An isoleucine on a helix of the target, a YciI family protein from Maritalea, offers a hydrophobic handle right beside a glutamate. The binder, a 126-residue nanobody, covers this helical surface and the strand next to it. All structures and binding changes here are a computational model's predictions, not observations.

Target sequence: MKNFFVDLEYVVPLKEAEKHFDAHMEFVETGYEKGYFVTTGPKVPRTGGVIFAKAEDRAEFEAFCATDPFVIEGVAKITITEFIARRVIDDAGGTFARPK

Starting nanobody: DVQLVESGGGLVQAGGSLRLSCAASGFTYRPTFQYWGRQAPGKGREWVSGIQVDTGATAYASSVKGRFTISRDNAKNTLYLQMNNLKPEDTALYYCVKVDFDSDDPTGQSVSLTYWGQGTQVTVSS

The predicted pose of the binder on its target:
């Protein structure tokens, strides 16, 4: 099990990206249903969004992220970073994949 | 750089068939997802069908399911859309889209890359 941080950056004005918001939210719901997403939300200021996720394999997770309507429609660029959750607060139980 | 060229469009009578091709050329990062979209005159873009490159898994918009079939020839790096039982409402510019990930980015991150073809016109007459 690997941990990922996804940096989603709008490459068009927010008003153009918002045209795809409903389709994007369906993708987000699917990510939670499949067990990939830990937390998601808009950046402050709203220049894009962030996703914290976990999956067994990097290529598997990339294939899922490629279905994001924001990526498909070219209104956002995503950058995926794998990380190791060496330390987690006591109340975060199971939130991130822990090294064994 | 990747170039996408669609072909196979044309004029066809309702009930007819067409097969679209989308040839990709140039350097390909790790291919992940390809799909067909369409845009009718005066309308927004509509997602039609997609295929995951690694698994071959396919998906279709409800308006085309059972009539259209997406496929890919990996050896030719070509995406296909077989369109059967065409209807006048299928009239549109059909374009292919390719999503790759560049895992060789100098920062060691995976960065999404989205490529668009210019499209091929499909016109279905009554």
């Amino acid at each position: 099990m690997k941990n990922f941080f996804v940096d989603l950056e709008y490459v068009v004005p927010l008003k153009e990206a918002e045209k795809h918001f409903d389709a994007h939210m369906e993708f987000v719901e699917t990510g939670y249903e499949k067990g990939y997403f830990v937390t998601t939300g808009p950046k402050v200021p709203r220049t894009g969004g962030v996703i914290f996720a976990k999956a067994e394999d990097r290529a598997e997770f990339e294939a899922f992220c490629a279905t994001d309507p924001f990526v498909i429609e070219g209104v956002a660029k995503i950058t995926i970073t794998e990380f190791i959750a060496r330390r987690v607060i006591d109340d975060a139980g199971g939130t991130f994949a822990r090294p064994k | 750089d990747v170039q996408l060229v669609e072909s196979g469009g044309g004029l066809v009578q309702a009930g007819g068939s067409l097969r679209l091709s989308c040839a990709a050329s140039g350097f390909t990062y790790r291919p992940t997802f390809q799909y067909w979209g369409r845009q009718a005159p005066g309308k927004g873009r509509e997602w039609v069908s997609g295929i995951q490159v690694d698994t071959g898994a396919t998906a279709y918009a409800s308006s085309v399911k059972g009539r259209f079939t997406i496929s890919r020839d990996n050896a030719k790096n070509t995406l296909y859309l077989q369109m059967n039982n065409l209807k006048p409402e299928d009239t549109a510019l059909y374009y292919c889209v390719k999503v790759d990930f560049d895992s060789d980015d100098p920062t060691g991150q995976s960065v999404s890359l989205t490529y668009w073809g210019q499209g091929t016109q499909v016109t279905v007459s009554s």

Residues are numbered sequentially along each chain, not by an antibody scheme. The isoleucine is the target's I72, and the glutamate is E73. The nanobody's CDR1 faces the helical surface, while CDR3 pairs backbone to backbone with the target strand at I78 and I80. Every swap is in the binder, and each variant is compared with the incumbent, the best design so far.

## Variant 1: Y35M + G108R + S112R

Y35 in CDR1 rests on the target's I72. In CDR3, G108 grazes target R58, and S112 packs against target I78 and hydrogen-bonds to its backbone. After these swaps, the binder is predicted to show a large loss in affinity. No reliable pose emerges. Arginine could crowd the strand pairing at 112 or repel R58 from 108, but the effects cannot be separated.

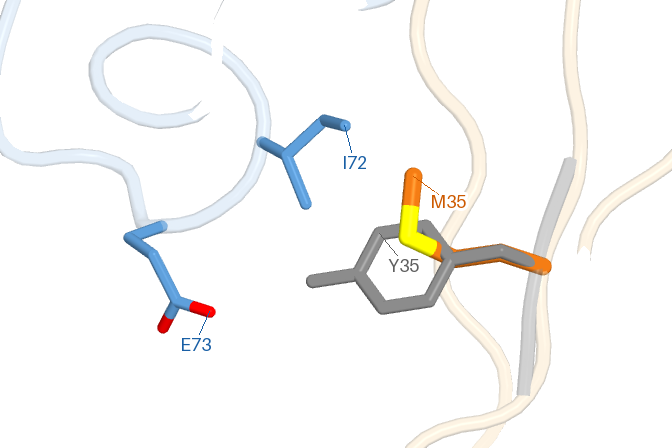
Y35M near target I72 and E73, overlaid on the earlier pose, with the old side chain gray, the new one orange and target residues blue. Throughout, dashed lines are the polar contacts of just the one model drawn; some don't hold up in repeat predictions, and the text doesn't count them.

## Variant 2: F33Y + Y35R + V111I

F33 in CDR1 lies against the target's T67 and I72, Y35 against I72, and V111 in CDR3 against K77. With these swaps, the binder is expected to bind more tightly, and all three enter the incumbent. Y33 adds packing on target A66, R35 keeps I72 while forming a salt bridge to E73, and I111 stays on K77. Arginine plausibly suits this spot by pairing a hydrocarbon stem with a charged tip, though no single swap can claim the gain.

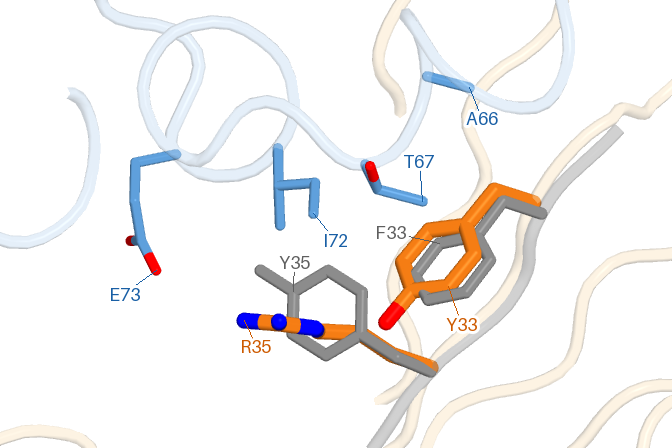
F33Y + Y35R beside target A66, T67, I72 and E73.

## Variant 3: S112E

S112 sits where CDR3 pairs with the target strand, bonding to I78 through both backbone and hydroxyl. It would seem that S112E leaves predicted affinity far lower. The model cannot place the binder with confidence. Glutamate probably brings too much length and charge to a snug site, and it cannot donate serine's side-chain hydrogen bond.

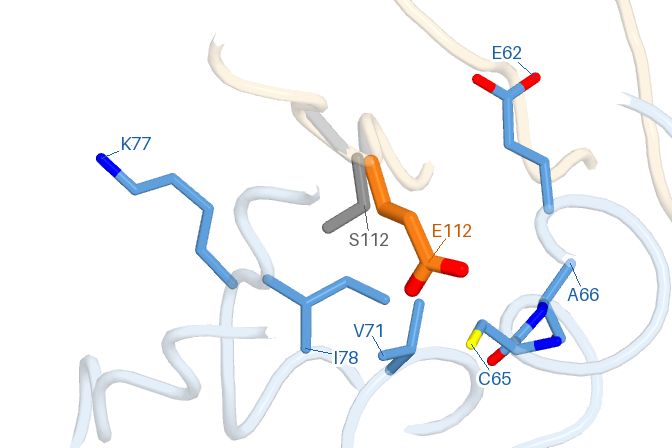
S112E overlaid on the earlier pose, among target E62, A66, V71 and I78.

## Variant 4: Y33W + Q52G + S112Y

Y33 covers the target's A66, T67 and I72, Q52 in CDR2 brushes A63 and T67, and S112 holds I78. Our model suggests that these swaps severely hinder recognition of the target. No dependable complex forms. A ring at 112 may overfill the space beside the strand, although the other swaps could contribute.

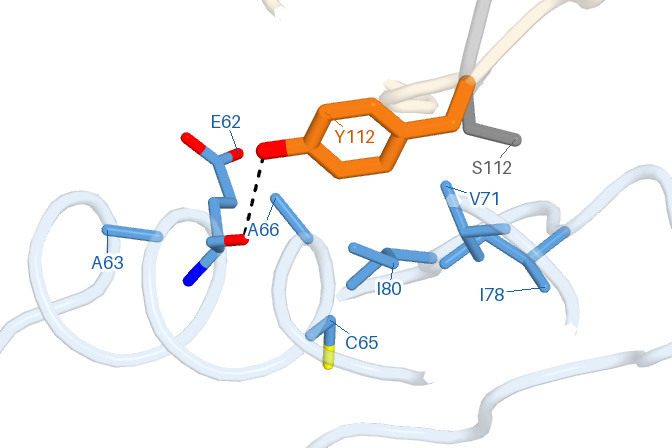
S112Y among target A66, V71, I78 and I80.

## Variant 5: T32I + Y33R + V99I

T32 in CDR1 touches the target's A63 and A66, Y33 spans A66, T67 and I72, and V99 in CDR3 meets A66, V71 and I72. As a result of these swaps, predicted affinity decreases sharply. The binding pose is left uncertain. Extra bulk at 32 and 99, or a charge at 33, may fit poorly against this largely nonpolar surface.

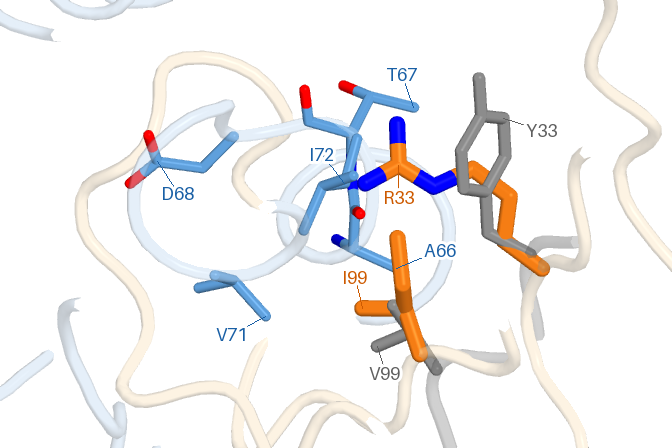
Y33R + V99I overlaid on the earlier pose, near target A66, T67, V71 and I72.

## Variant 6: Y33N + R35N + S103D

Y33 packs on the target's A66, T67 and I72, R35 engages I72 and E73, and S103 in CDR3 just reaches E62. Given these swaps, the model would expect greatly diminished binding. N33 retains only A66, N35 keeps I72 without the salt bridge, and D103 puts a negative charge near target E62. That repulsion is a plausible cause, perhaps compounded by the lost contacts.

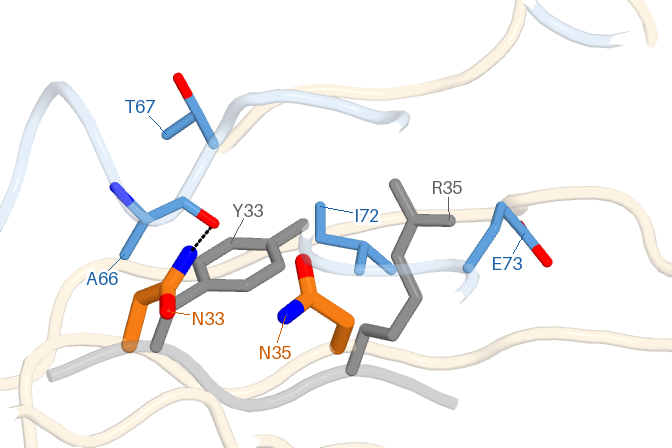
Y33N + R35N facing target A66, T67, I72 and E73.

## Variant 7: D54L + I111P + S112P

D54 in CDR2 skims the target's A59 and A63, while I111 and S112 lie along K77 and I78. After these swaps, the binder is predicted to lose much of its affinity. It finds no convincing pose. Proline lacks a backbone NH and resists strand geometry, so two in succession probably break the pairing.

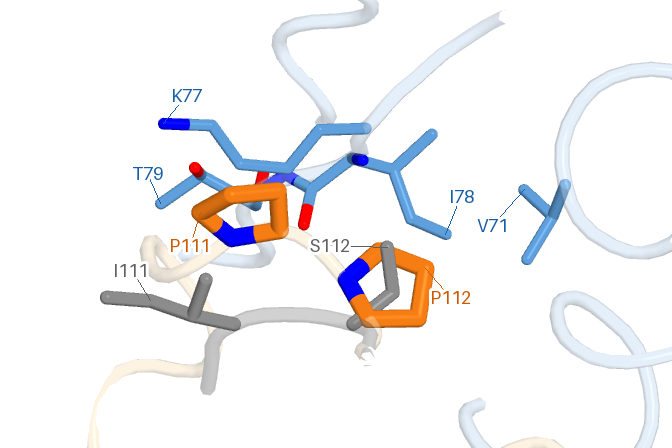
S112P + I111P overlaid on the earlier pose, along target K77, I78 and T79.

## Variant 8: Y33Q

The ring of Y33 lies across the target's A66, T67 and I72. With Y33Q, the binder is expected to bind about as tightly, and the incumbent keeps tyrosine. Q33 touches only A66, so the ring's other contacts appear dispensable. This points to the swaps at 35 and 103 as likelier sources of the loss in variant 6.

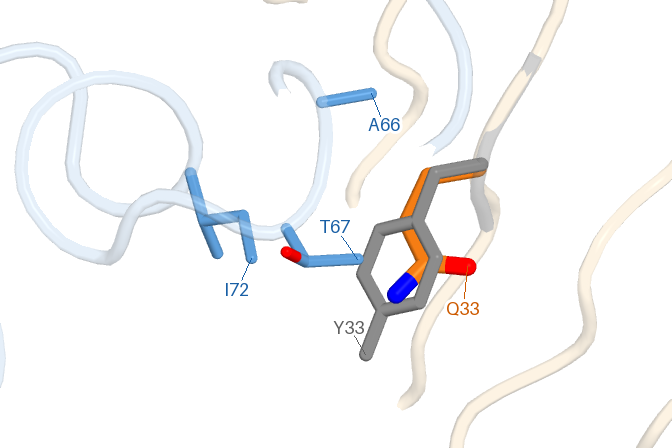
Y33Q beside target A66, T67 and I72.

## Variant 9: R35I + F101L + S112T

R35 contacts the target's I72 and E73, F101 in CDR3 reaches from E62 and A66 to I78 and I80, and S112 bonds to I78. It would seem that these swaps leave predicted affinity much lower. No trustworthy arrangement results. Threonine keeps the hydroxyl, but its methyl may crowd the site; leucine may also fill the space between helix and strand less well than phenylalanine.

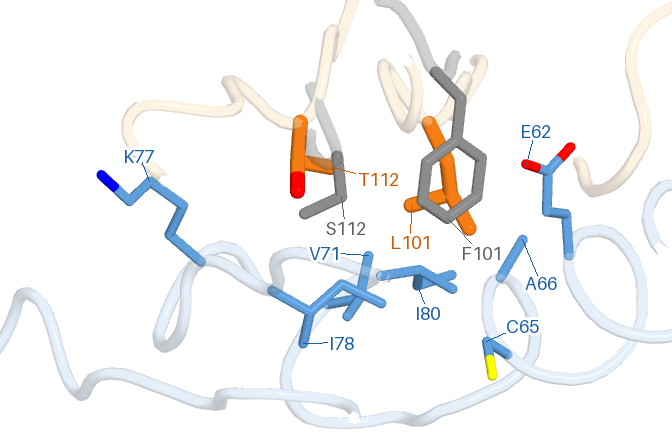
F101L + S112T near target E62, A66, I78 and I80.

## Variant 10: Q52N + D54G + S103Y

All three positions are peripheral: Q52 lightly touches the target's A63 and T67, D54 its A59 and A63, and S103 its E62. Our model suggests that these swaps enhance recognition of the target, and they join the incumbent. Y103 packs on target R58, N52 still brushes A63, and G54 makes no lasting contact. Tyrosine lying against arginine may help, as may removing an acid near an acidic helix.

The rest of the interface shifts too. Binder V97 and W116 gain target I72 and T32 gains E62, while V99 leaves I72 and F101 leaves A66. R35 loses its salt bridge to target E73, which therefore seems inessential.

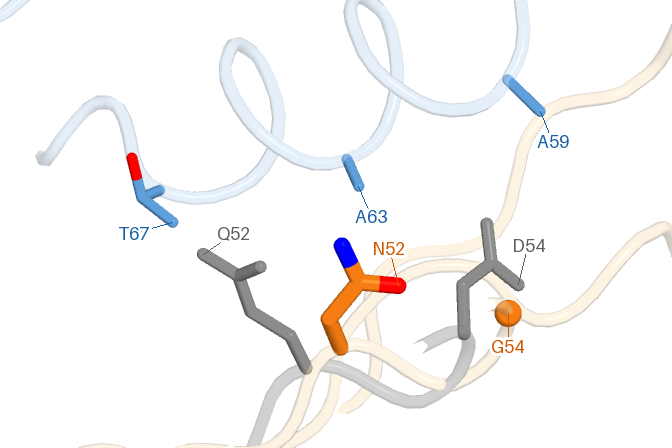
Q52N + D54G near target A59, A63 and T67.

## Variant 11: S112E

In the updated incumbent, S112 still packs on the target's I78 and bonds to its backbone. As a result of S112E, computed affinity decreases steeply. Again the pose is unresolved. The same response in two backgrounds suggests a local constraint that the new peripheral contacts cannot offset.

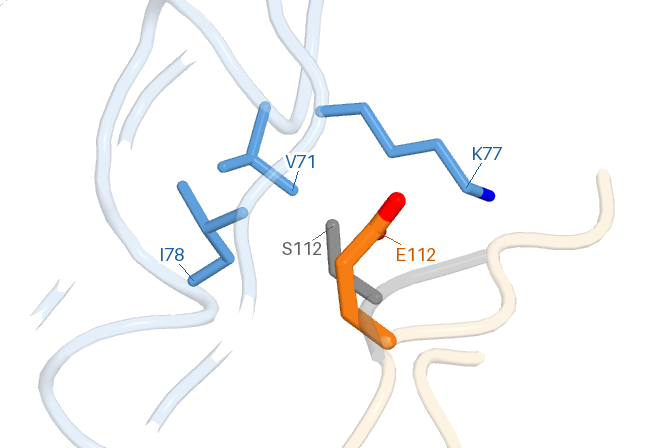
S112E beside target V71, K77 and I78.

## Variant 12: R35S + N52F + F101D

R35 rests on the target's I72, N52 grazes A63, and F101 packs against E62, I78 and I80. Given these swaps, the model would expect severely diminished binding. No credible pose is found. Aspartate at 101 is a likely contributor, since it would put a charge against the target's isoleucines and near its E62.

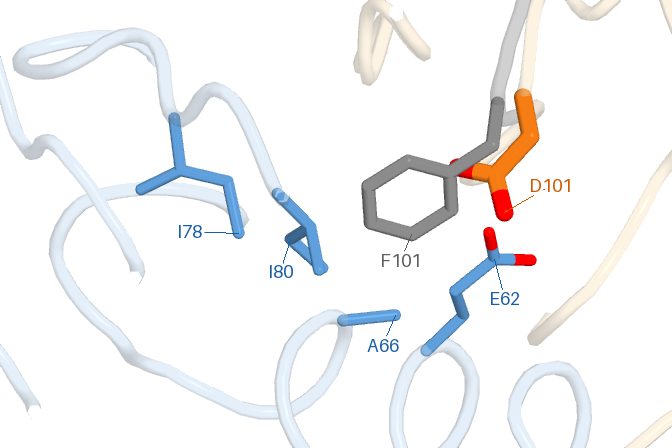
F101D overlaid on the earlier pose, among target E62, A66, I78 and I80.

## Variant 13: P31K

P31 in CDR1 has no persistent contact with the target. After P31K, the binder is predicted to show a loss in affinity. K31 makes none either, so contacts do not explain the result. Proline may help hold the loop in shape.

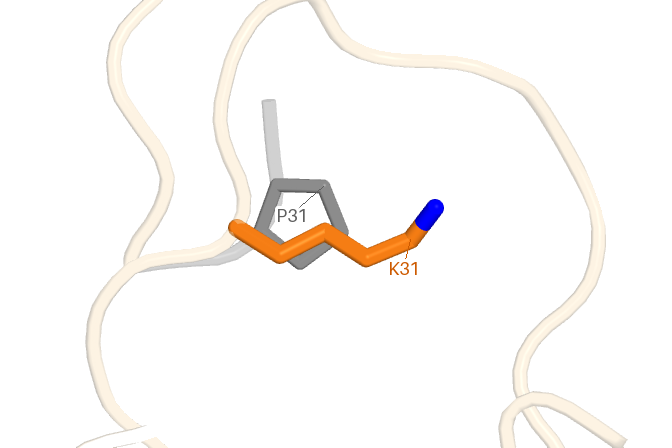
P31K, with no target residue close enough to draw.

## Variant 14: R30G + T32E + N52D

R30 in CDR1 lightly touches the target's E62, T32 packs on E62 and A63, and N52 skims A63. With these swaps, the binder is expected to bind far less tightly. G30 and E32 lose steady contact, while D52 remains near A63. Removing a positive charge and adding two negative ones probably sets the binder against this acidic helix.

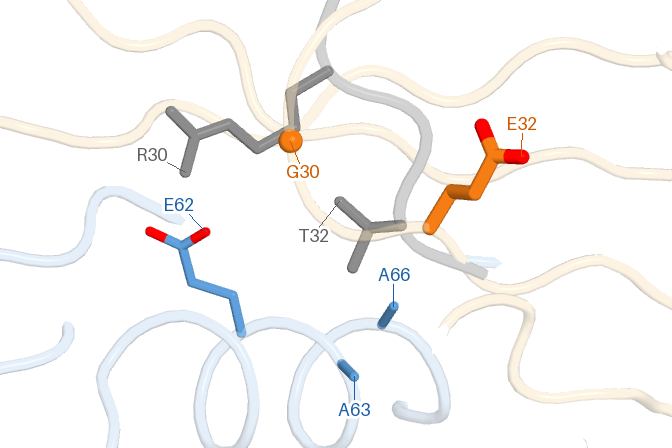
T32E + R30G near target E62, A63 and A66.

## Variant 15: T32S

T32 presses against the target's E62 and A63. It would seem that T32S leaves predicted affinity higher, and the swap is carried forward. S32 trades that packing for a hydrogen bond to the backbone of target A63. Shedding the methyl likely lets the hydroxyl approach the helix, consistent with the poor showing of variants bearing larger residues here.

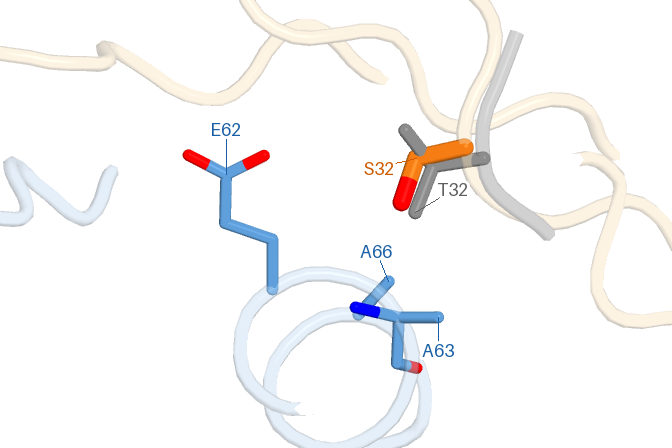
T32S beside target E62, A63 and A66.

## Variant 16: I111V

I111 lies against the target's K77. Our model suggests that I111V does not appreciably affect recognition of the target, so isoleucine stays. V111 touches both K77 and T79. Either branched side chain appears to suit the strand, suggesting that V111I contributed little in variant 2.

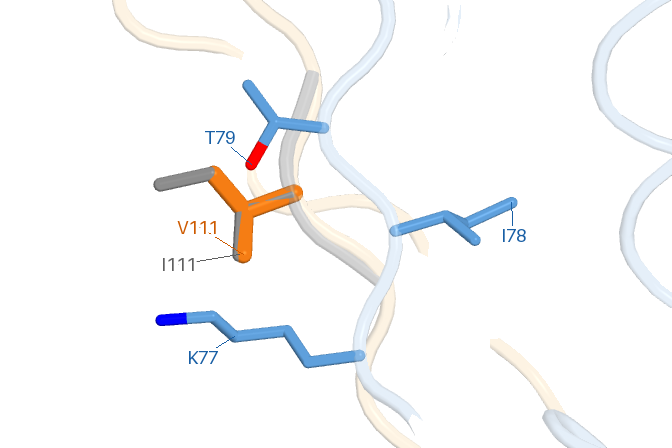
I111V along target K77, I78 and T79.

## Variant 17: Y29F + R30G + R35Y

Y29 in CDR1 makes no steady target contact. R30 now forms a salt bridge with the target's E62, despite lying near its R58, and R35 packs on I72. As a result of these swaps, predicted affinity decreases greatly.

Neither F29 nor G30 holds the target, while Y35 packs on I72 and bonds to its backbone. Binder F101 gains target C65 and A66, and W116 gains G74, but S32 loses its hydrogen bond and Y33 and V97 leave I72. The missing salt bridge and a looser CDR1 may outweigh the additions, though R30G is never tested alone.

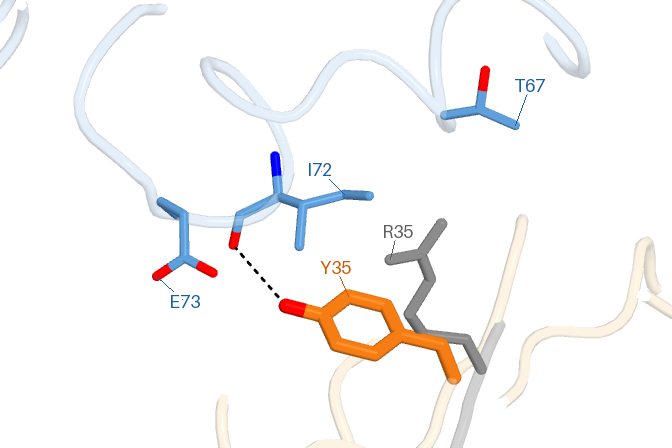
R35Y near target T67, I72 and E73.

## What the target favors

The best design is variant 15, predicted to bind far better than the start. It carries T32S + F33Y + Y35R + Q52N + D54G + S103Y + V111I.

Final nanobody: DVQLVESGGGLVQAGGSLRLSCAASGFTYRPSYQRWGRQAPGKGREWVSGINVGTGATAYASSVKGRFTISRDNAKNTLYLQMNNLKPEDTALYYCVKVDFDYDDPTGQSISLTYWGQGTQVTVSS

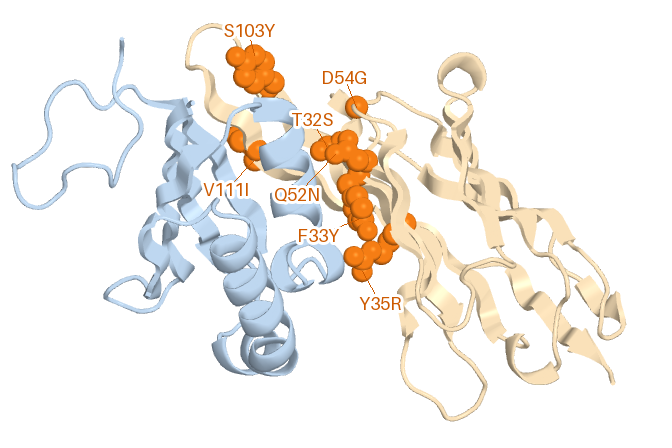
The final complex, with the target pale blue, the binder pale orange and side chains that differ from the start as orange spheres.

The predictions favor an intact CDR3 pairing with the target strand, through binder S110 at I80 and S112 at I78. Serine is preferred at 112: every variant replacing it fares much worse, though only glutamate is tested alone. Position 111 accepts valine or isoleucine, and F101 supplies a ring between helix and strand.

On the helical surface, the model favors a small hydroxyl at binder position 32, with P31 retained and tyrosine or glutamine at 33. Binder R35, V97, T114 and W116 gather around target I72, while framework R45 pairs with E73. R30 facing target E62 and Y103 against R58 belong to the favored combination, although their separate contributions are unknown. The predictions argue against bulk at 112, proline in the paired strand, and acidic side chains near the target's E62.